# Recognizing a Bacillaceae DNA-packaging protein with an antibody Fv

The mostly helical site on this Bacillaceae DNA-packaging protein mixes aliphatic and aromatic side chains with amides and charged groups. A binder must displace water from this surface while compensating the polar groups it buries.

Target sequence: MNNEIVSNAMEMVKARIGISTSVRDMYLQEIIRSVVTQLEQEQGLSLKSGNSYHLMFIVDFSVWRYQNVDESGAIPRHLQFRMHNLVITGGGNDVQS

Starting antibody Fv: VH: EVQLVQSGGGLVQPGRSLRLSCTASGFKYKSPLTSWVRQAPGKGLEWVGFIFLFDDGGTTEYAASVKGRFTISRDDSKSIAYLQMNSLKTEDTAVYYCTRLVPGSLYWGQGTLVTVSS VL: DVVMTQSPLSLPVTPGEPASISCRSSQSLLDSDGYNNLDWYLQKPGQSPQLLIYLASNRASGVPDRFSGSGSGTDFTLKISRVEAEDVGVYYCMQPNENSPRTFGPGTKVDIK

Predicted complex (target, then binder):
């Protein structure tokens, strides 16, 4: 697991939802690690800490999870579509390319 | 070797039902998207629908021509996707393909012919 | 629904020559992330379709580099730099737009003269 991408996502998730303390850090980290684990281990993606598409997907999905913690509802359509693009590119479309 | 093997087609009368199966083998990873595409004899390709699954339960979408009659499901423990086709019409006659999204590509099954005729 | 059109519908070719196929969509396929959501598929005679190009310009795994895709918005092109006998079949463009049903073009039949 790429711990650098988890750390970068943590900073951005906290900024997006307006959390400045460390009180929820363990909970947020578990959400983010779960997303990264599913992408790497279940989907077989090679995540890169310098790839903004990987990072922003992880951030946006984790924010959604945090805000919908007790819901089993469908994943928002724009996240489903970004997941499609993430998988088809296989994580191989670096920003620098 | 990775492959998608389809089964379940045949000749049926209008108004009847069929269930198509699509079995994935040799794939190392789960796919978040399984789709069905059909091709009427001598015609082009037509999207039928998909099932999207990430984390937990799936969402499905269908083409307007089949919505309410067809249902897509999957059983990841068996690596099988299903297309349940109810209230079949003659215009549903086609070869039906399943597809599986993977990193860098999309795999297709071999196709299953469904003929709806009285 | 997004209507996809292709030109030409039939393309006779000689092996070794270049070939070019045009695809147009009734709506822009540029998504909010800056990707052009346009795929190209090839269906060889008697076979299932196979993905050639995704996101307008990326070759799928195992696709020879003689195939290339280009275009943006509503106008897209598939090029084959040197046609080989194994390239015969029907070529389809397809859009998997997040806000509409997925749709295919009518197909372009590429065949040897």
């Amino acid at each position: 697991m790429n711990n650098e991408i988890v750390s970068n996502a943590m900073e951005m998730v906290k900024a997006r939802i307006g959390i400045s303390t460390s009180v929820r850090d363990m909970y947020l980290q578990e959400i983010i690690r779960s997303v990264v684990t599913q992408l790497e281990q279940e989907q077989g993606l090679s995540l890169k800490s310098g790839n903004s598409y990987h990072l922003m997907f992880i951030v946006d999905f984790s924010v959604w999870r945090y805000q919908n913690v007790d819901e089993s509802g469908a994943i928002p359509r724009h996240l489903q579509f970004r997941m499609h693009n993430l998988v088809i590119t296989g994580g191989g479309n670096d920003v620098q390319s | 070797e990775v492959q998608l093997v389809q089964s379940g087609g045949g000749l049926v009368q209008p108004g009847r039902s069929l269930r198509l199966s699509c079995t994935a083998s040799g794939f190392k990873y789960k796919s978040p998207l399984t789709s069905w595409v059909r091709q009427a004899p001598g015609k082009g390709l037509e999207w039928v629908g998909f099932i999207f699954l990430f984390d937990d339960g799936g969402t499905t979408e269908y083409a307007a021509s089949v919505k309410g009659r067809f249902t897509i499901s999957r059983d990841d423990s068996k690596s099988i996707a299903y297309l349940q086709m109810n209230s079949l019409k003659t215009e549903d006659t086609a070869v039906y393909y399943c597809t599986r999204l993977v990193p860098g590509s999309l795999y297709w099954g071999q196709g299953t012919l469904v003929t709806v005729s009285s | 629904d997004v209507v996809m059109t292709q030109s030409p519908l039939s393309l006779p070719v000689t092996p070794g020559e270049p070939a070019s196929i045009s695809c147009r969509s009734s709506q822009s396929l540029l998504d909010s992330d800056g990707y052009n959501n346009l795929d190209w598929y090839l269906q060889k005679p008697g076979q299932s379709p196979q993905l050639l190009i995704y996101l307008a310009s990326n070759r799928a795994s195992g696709v020879p580099d003689r195939f290339s895709g280009s275009g943006s918005g509503t106008d897209f092109t598939l090029k084959i730099s040197r046609v080989e006998a194994e390239d015969v079949g029907v070529y389809y463009c397809m859009q998997p737009n997040e806000n509409s049903p997925r749709t295919f073009g009518p197909g372009t039949k590429v065949d040897i003269k």

HC and LC mark residues of the binder's heavy and light chains; residues without a prefix belong to the target. Numbering is sequential along each chain. All structures and binding effects here are predicted by computation rather than measured in a laboratory. Each design makes one edit to the reference, the best design so far, which is initially the starting Fv.

## LC Tyr54Phe

For the binder carrying LC Tyr54Phe, predicted association is on par with the reference. Either ring at this framework position rests against Ile88 and Thr89, suggesting that the hydroxyl contributes little. The reference keeps tyrosine.

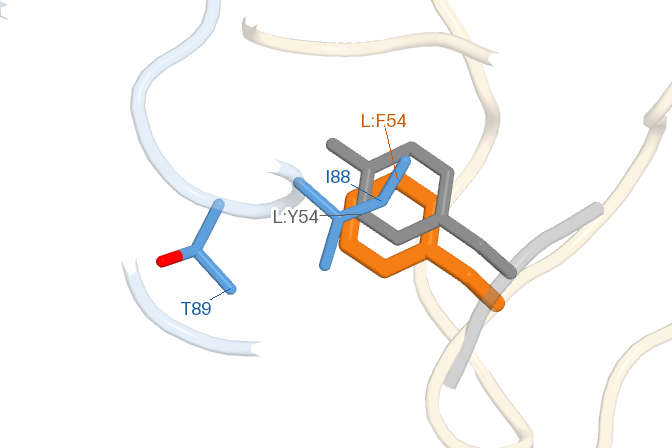
LC Tyr54Phe beside Ile88 and Thr89, with the old side chain gray, the new one orange and target residues blue. The close-ups each come from a single predicted structure, whose polar contacts are dashed; the discussion ignores those that don't recur across predictions.

## HC Leu101Met

The HC Leu101Met edit is predicted to hurt binding. Methionine keeps this CDR-H3 position's contacts with His84, Val87 and Ile88, but nearby HC Pro103 loses Leu45. Branched leucine may fit the patch better than a longer, more flexible chain, and it stays.

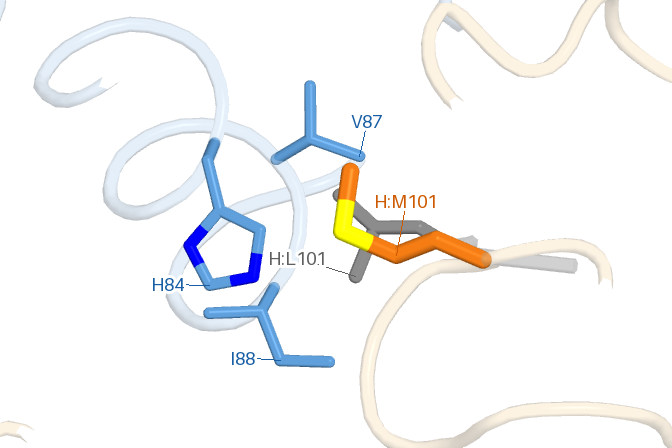
HC Leu101Met with target residues His84, Val87 and Ile88.

## HC Phe52Leu

With HC Phe52Leu installed, the Fv is expected to be an inferior binder. The CDR-H2 phenylalanine touches Gln80 and Met83, whereas leucine reaches only Gln80, and HC Thr59 loses its hydrogen bond to that glutamine. The smaller side chain probably underfills the space, and the edit is dropped.

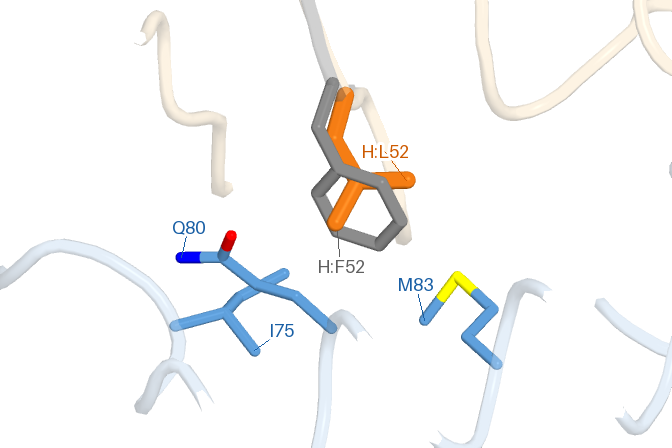
HC Phe52Leu among target residues Ile75, Gln80 and Met83.

## HC Asp55Glu

Binding after HC Asp55Glu is modelled as unchanged. Both acids form a salt bridge from CDR-H2 to Arg65. Glutamate trades a hydrogen bond with Gln38 for bonds to Ser34 and the Val35 backbone, while HC Pro103 loses Leu45. Gains and losses apparently cancel, and the reference stands.

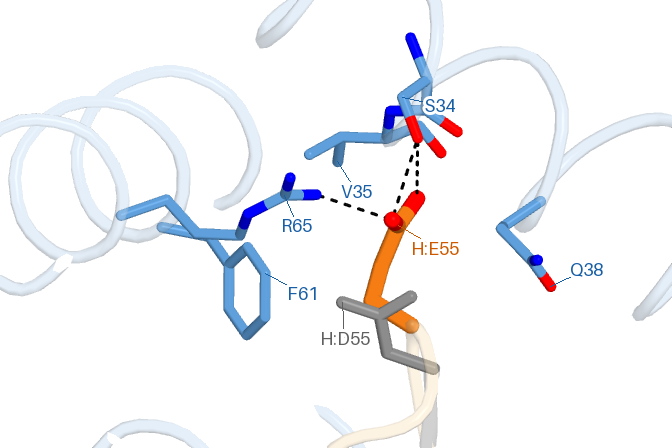
HC Asp55Glu with target residues Ser34, Val35, Gln38 and Arg65.

## HC Leu101Glu

Following HC Leu101Glu, the Fv is predicted to bind far less tightly. Glutamate hydrogen-bonds to His84 but gives up leucine's contacts with Val87 and Ile88. That bond probably cannot repay the lost packing and the cost of stripping water from a carboxylate. Leucine remains.

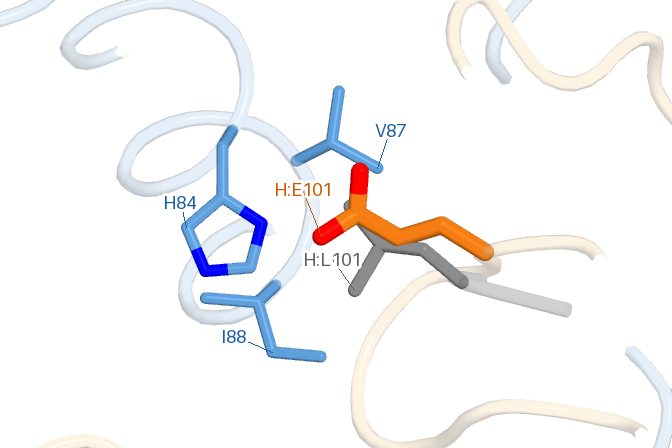
HC Leu101Glu beside target residues His84, Val87 and Ile88.

## HC Gly104Asn

HC Gly104Asn does essentially nothing to computed binding. This CDR-H3 position keeps its main-chain hydrogen bond with Ile88, and asparagine adds a bond to the same residue's backbone. HC Pro103 loses Val87, perhaps offsetting the gain. The edit is not carried forward.

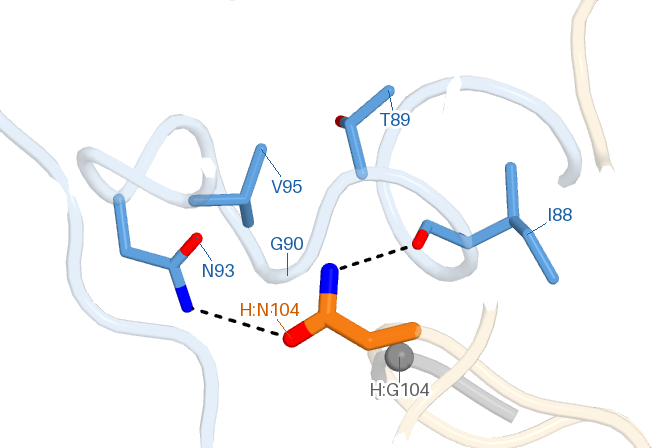
HC Gly104Asn near target residues Ile88, Thr89 and Gly90.

## LC Leu55Phe

For the binder carrying LC Leu55Phe, predicted association is strongly disfavored relative to the reference. The CDR-L2 leucine only grazes Asn85, Ile88 and Thr89, while phenylalanine lies firmly against them. The added contact does not explain the loss, although crowding by the rigid ring is possible. Leucine is kept.

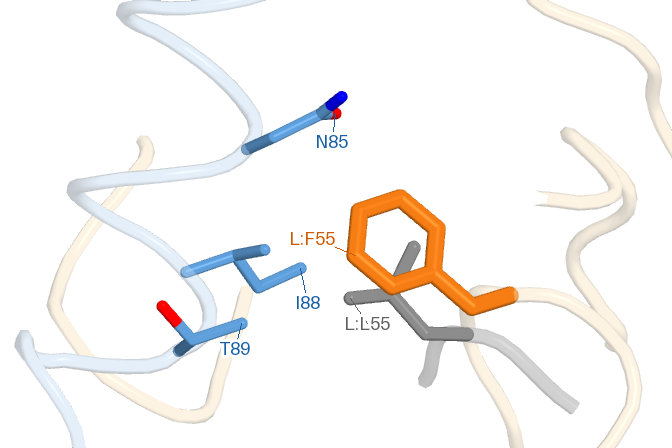
LC Leu55Phe with target residues Asn85, Ile88 and Thr89.

## HC Pro103Glu

The HC Pro103Glu edit is predicted to hurt binding severely. Proline sits against Leu45 and Val87; the glutamate design cannot be placed reliably, so its contacts are unknown. A charge may suit these nonpolar neighbors poorly, and CDR-H3 may need proline's rigidity. The edit is dropped.

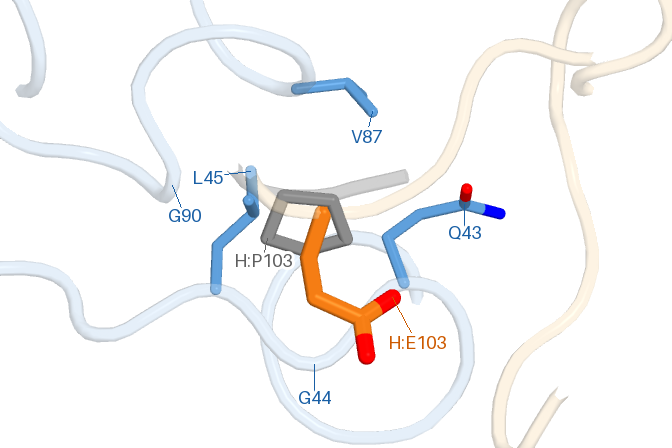
HC Pro103Glu with target residues Gln43, Leu45 and Val87.

## LC Asp33Ser

With LC Asp33Ser installed, the Fv is expected to be an equivalent binder. This CDR-L1 position still touches Tyr53 but loses its salt bridge to Arg82. Elsewhere, LC Tyr35 gains Val95, HC Pro103 loses Leu45, and LC Asp31 loses its hydrogen bond to Asn85. The salt bridge appears dispensable, though the reference keeps aspartate.

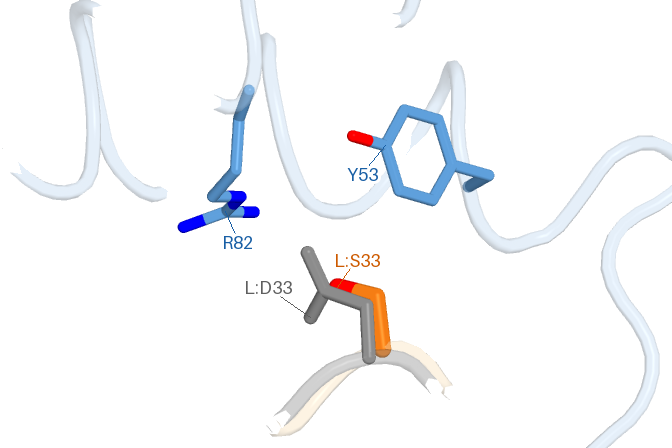
LC Asp33Ser beside target residues Tyr53 and Arg82.

## HC Gly104Asp

Binding after HC Gly104Asp is modelled as reduced. The main-chain bond to Ile88 survives, but HC Pro103 loses both Leu45 and Val87. Since similarly sized asparagine is tolerated, charge or the absence of the amide's extra hydrogen bond is a likelier cause than bulk. Glycine stays.

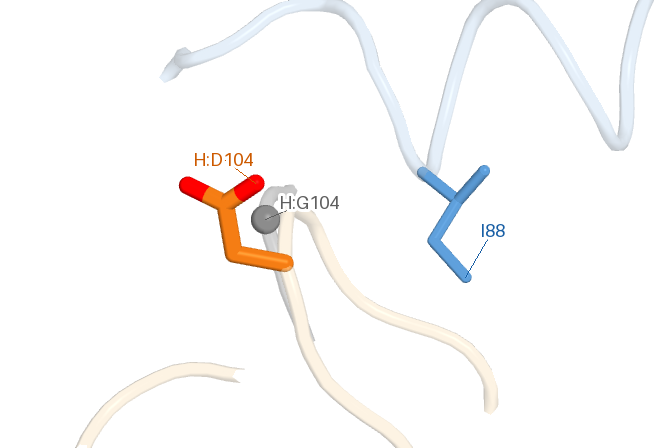
HC Gly104Asp next to target residue Ile88.

## HC Phe52His

Following HC Phe52His, the Fv is predicted to bind far less tightly. No dependable model of the complex emerges to show what becomes of the Gln80 and Met83 contacts. Taken with the leucine design, the result suggests a need for a side chain both large and nonpolar. Phenylalanine remains.

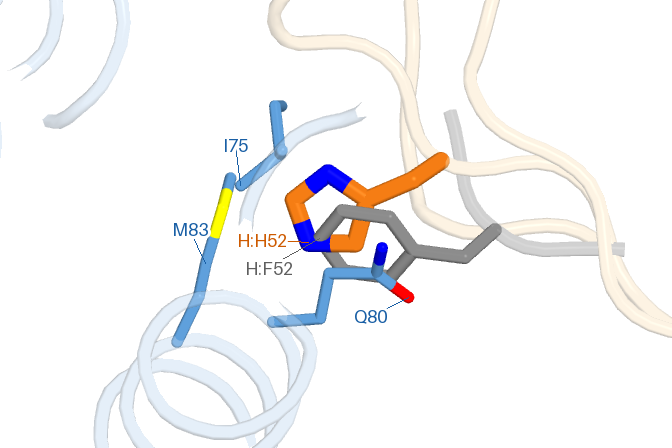
HC Phe52His with target residues Ile75, Gln80 and Met83.

## LC Asn37His

Relative to the reference, LC Asn37His reduces computed binding. This CDR-L1 position exchanges contact with Phe81 for a hydrogen bond to Asn85. LC Asp33 also replaces LC Asp31 as a partner of Asn85, and HC Pro103 loses Leu45. The rearranged bonds seem not to repay the lost packing, and asparagine is kept.

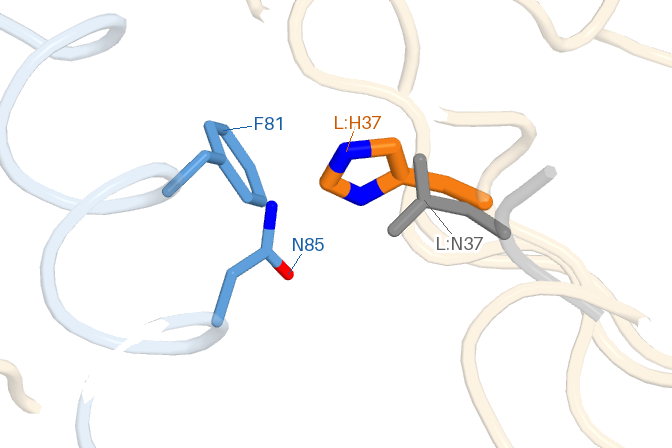
LC Asn37His near target residues Phe81 and Asn85.

## HC Tyr29Arg

For the binder carrying HC Tyr29Arg, predicted association is disfavored. Both CDR-H1 side chains lie along the stretch from Gln41 to Gly44, and arginine adds a hydrogen bond to the Gln41 backbone. The contacts leave the decline unexplained, though immobilizing a flexible chain may cost more than holding a ring. Tyrosine stays.

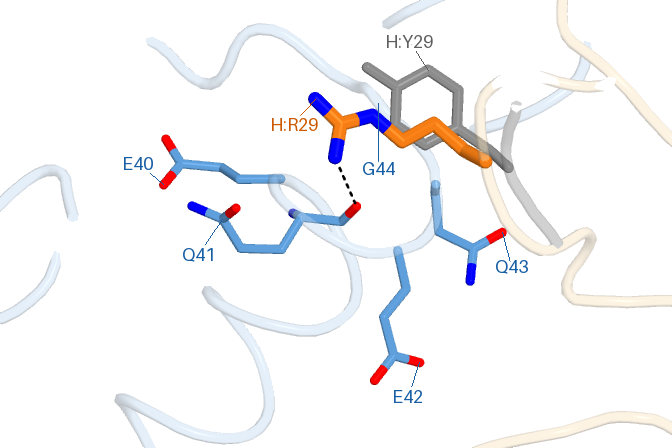
HC Tyr29Arg alongside target residues Glu40 through Gly44.

## LC Pro96Leu

The LC Pro96Leu edit is predicted to help binding. The CDR-L3 proline merely brushes Phe81, and leucine adds only a light touch on His84. Farther away, HC Val2 gains Val95 and both HC Tyr29 and HC Pro103 gain Asp94, while LC Asp31 loses its bond to Asn85. Local contacts hardly explain the benefit, which may arise indirectly through loop shape or chain pairing. This design becomes the reference.

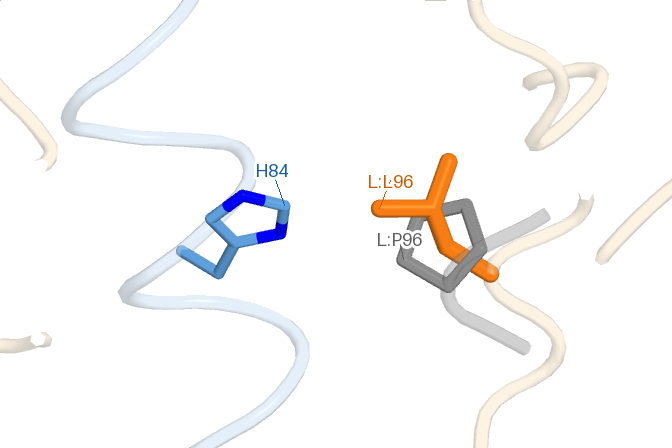
LC Pro96Leu near target residue His84.

## HC Asp55Phe

With HC Asp55Phe installed, the Fv is expected to be a superior binder. Aspartate's salt bridge to Arg65 gives way to a ring nestled among Ser34, Val35, Gln38, Phe61 and Arg65. HC Lys30 gains a salt bridge to Glu42, while HC Val2 loses Val95, HC Tyr29 loses Asp94, and HC Phe54 loses a backbone hydrogen bond to Gln38.

As the two acids fare alike, burying this partly nonpolar surface is plausibly worth more than pairing its charge. This design, which retains LC Pro96Leu, becomes the reference.

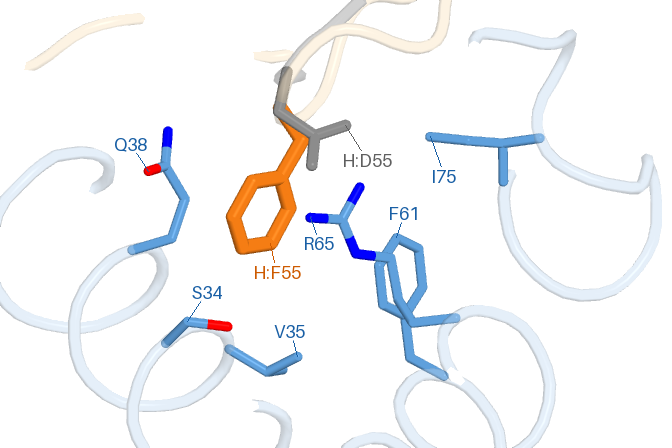
HC Asp55Phe among target residues Ser34, Val35, Gln38, Phe61 and Arg65.

## LC Glu98Pro

Binding after LC Glu98Pro is modelled as reduced. This CDR-L3 position keeps its backbone hydrogen bond to Arg77 and its contact with Phe81 but no longer reaches His78, and HC Phe54 loses Gln43. Proline's short reach or constrained backbone may be responsible. The edit is dropped.

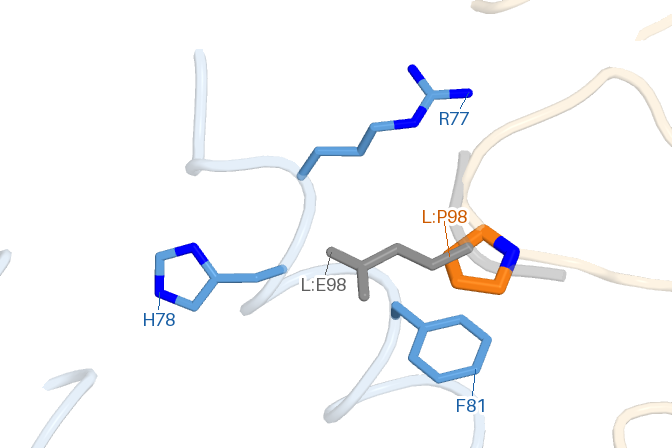
LC Glu98Pro with target residues Arg77, His78 and Phe81.

## LC Pro96Leu with HC Asp55Phe

The best design carries LC Pro96Leu and HC Asp55Phe. Its interface is modelled with confidence, and its predicted binding is far better than that of the starting Fv.

Final sequence: VH: EVQLVQSGGGLVQPGRSLRLSCTASGFKYKSPLTSWVRQAPGKGLEWVGFIFLFFDGGTTEYAASVKGRFTISRDDSKSIAYLQMNSLKTEDTAVYYCTRLVPGSLYWGQGTLVTVSS VL: DVVMTQSPLSLPVTPGEPASISCRSSQSLLDSDGYNNLDWYLQKPGQSPQLLIYLASNRASGVPDRFSGSGSGTDFTLKISRVEAEDVGVYYCMQLNENSPRTFGPGTKVDIK

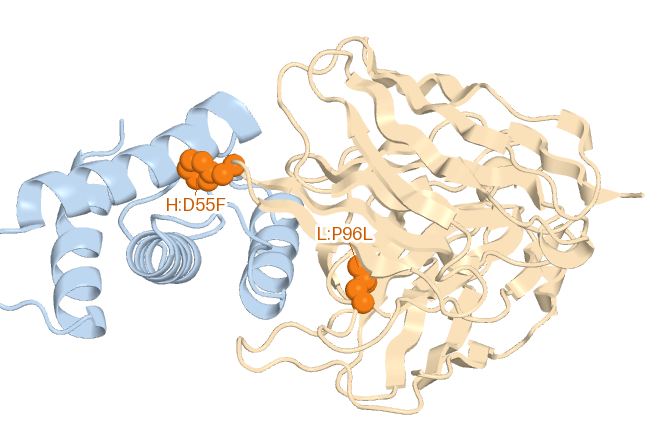
The final complex, with the target pale blue, the binder pale orange, and the side chains of LC Leu96 and HC Phe55 as orange spheres.

## What this target wants from a binder

The predictions favor a nonpolar core built from the heavy chain. Aromatic rings at HC 52, 54 and 55 cover the surface around Val35, Phe61, Ile75 and Met83, although HC 54 is judged on contacts alone. Leucine at HC 101 and proline at HC 103 suit the patch formed by Leu45, Val87 and Ile88. Around this core, the models favor tyrosine at HC 29, asparagine at LC 37, leucine at LC 96 and glutamate at LC 98. The LC Tyr54 hydroxyl and the salt bridges to Arg65 and Arg82 appear expendable.

The predictions disfavor acids at HC 101, 103 and 104, smaller or more polar side chains at HC 52, and a bulky ring at LC 55. They also argue against giving up well-fitted nonpolar contact to gain a hydrogen bond.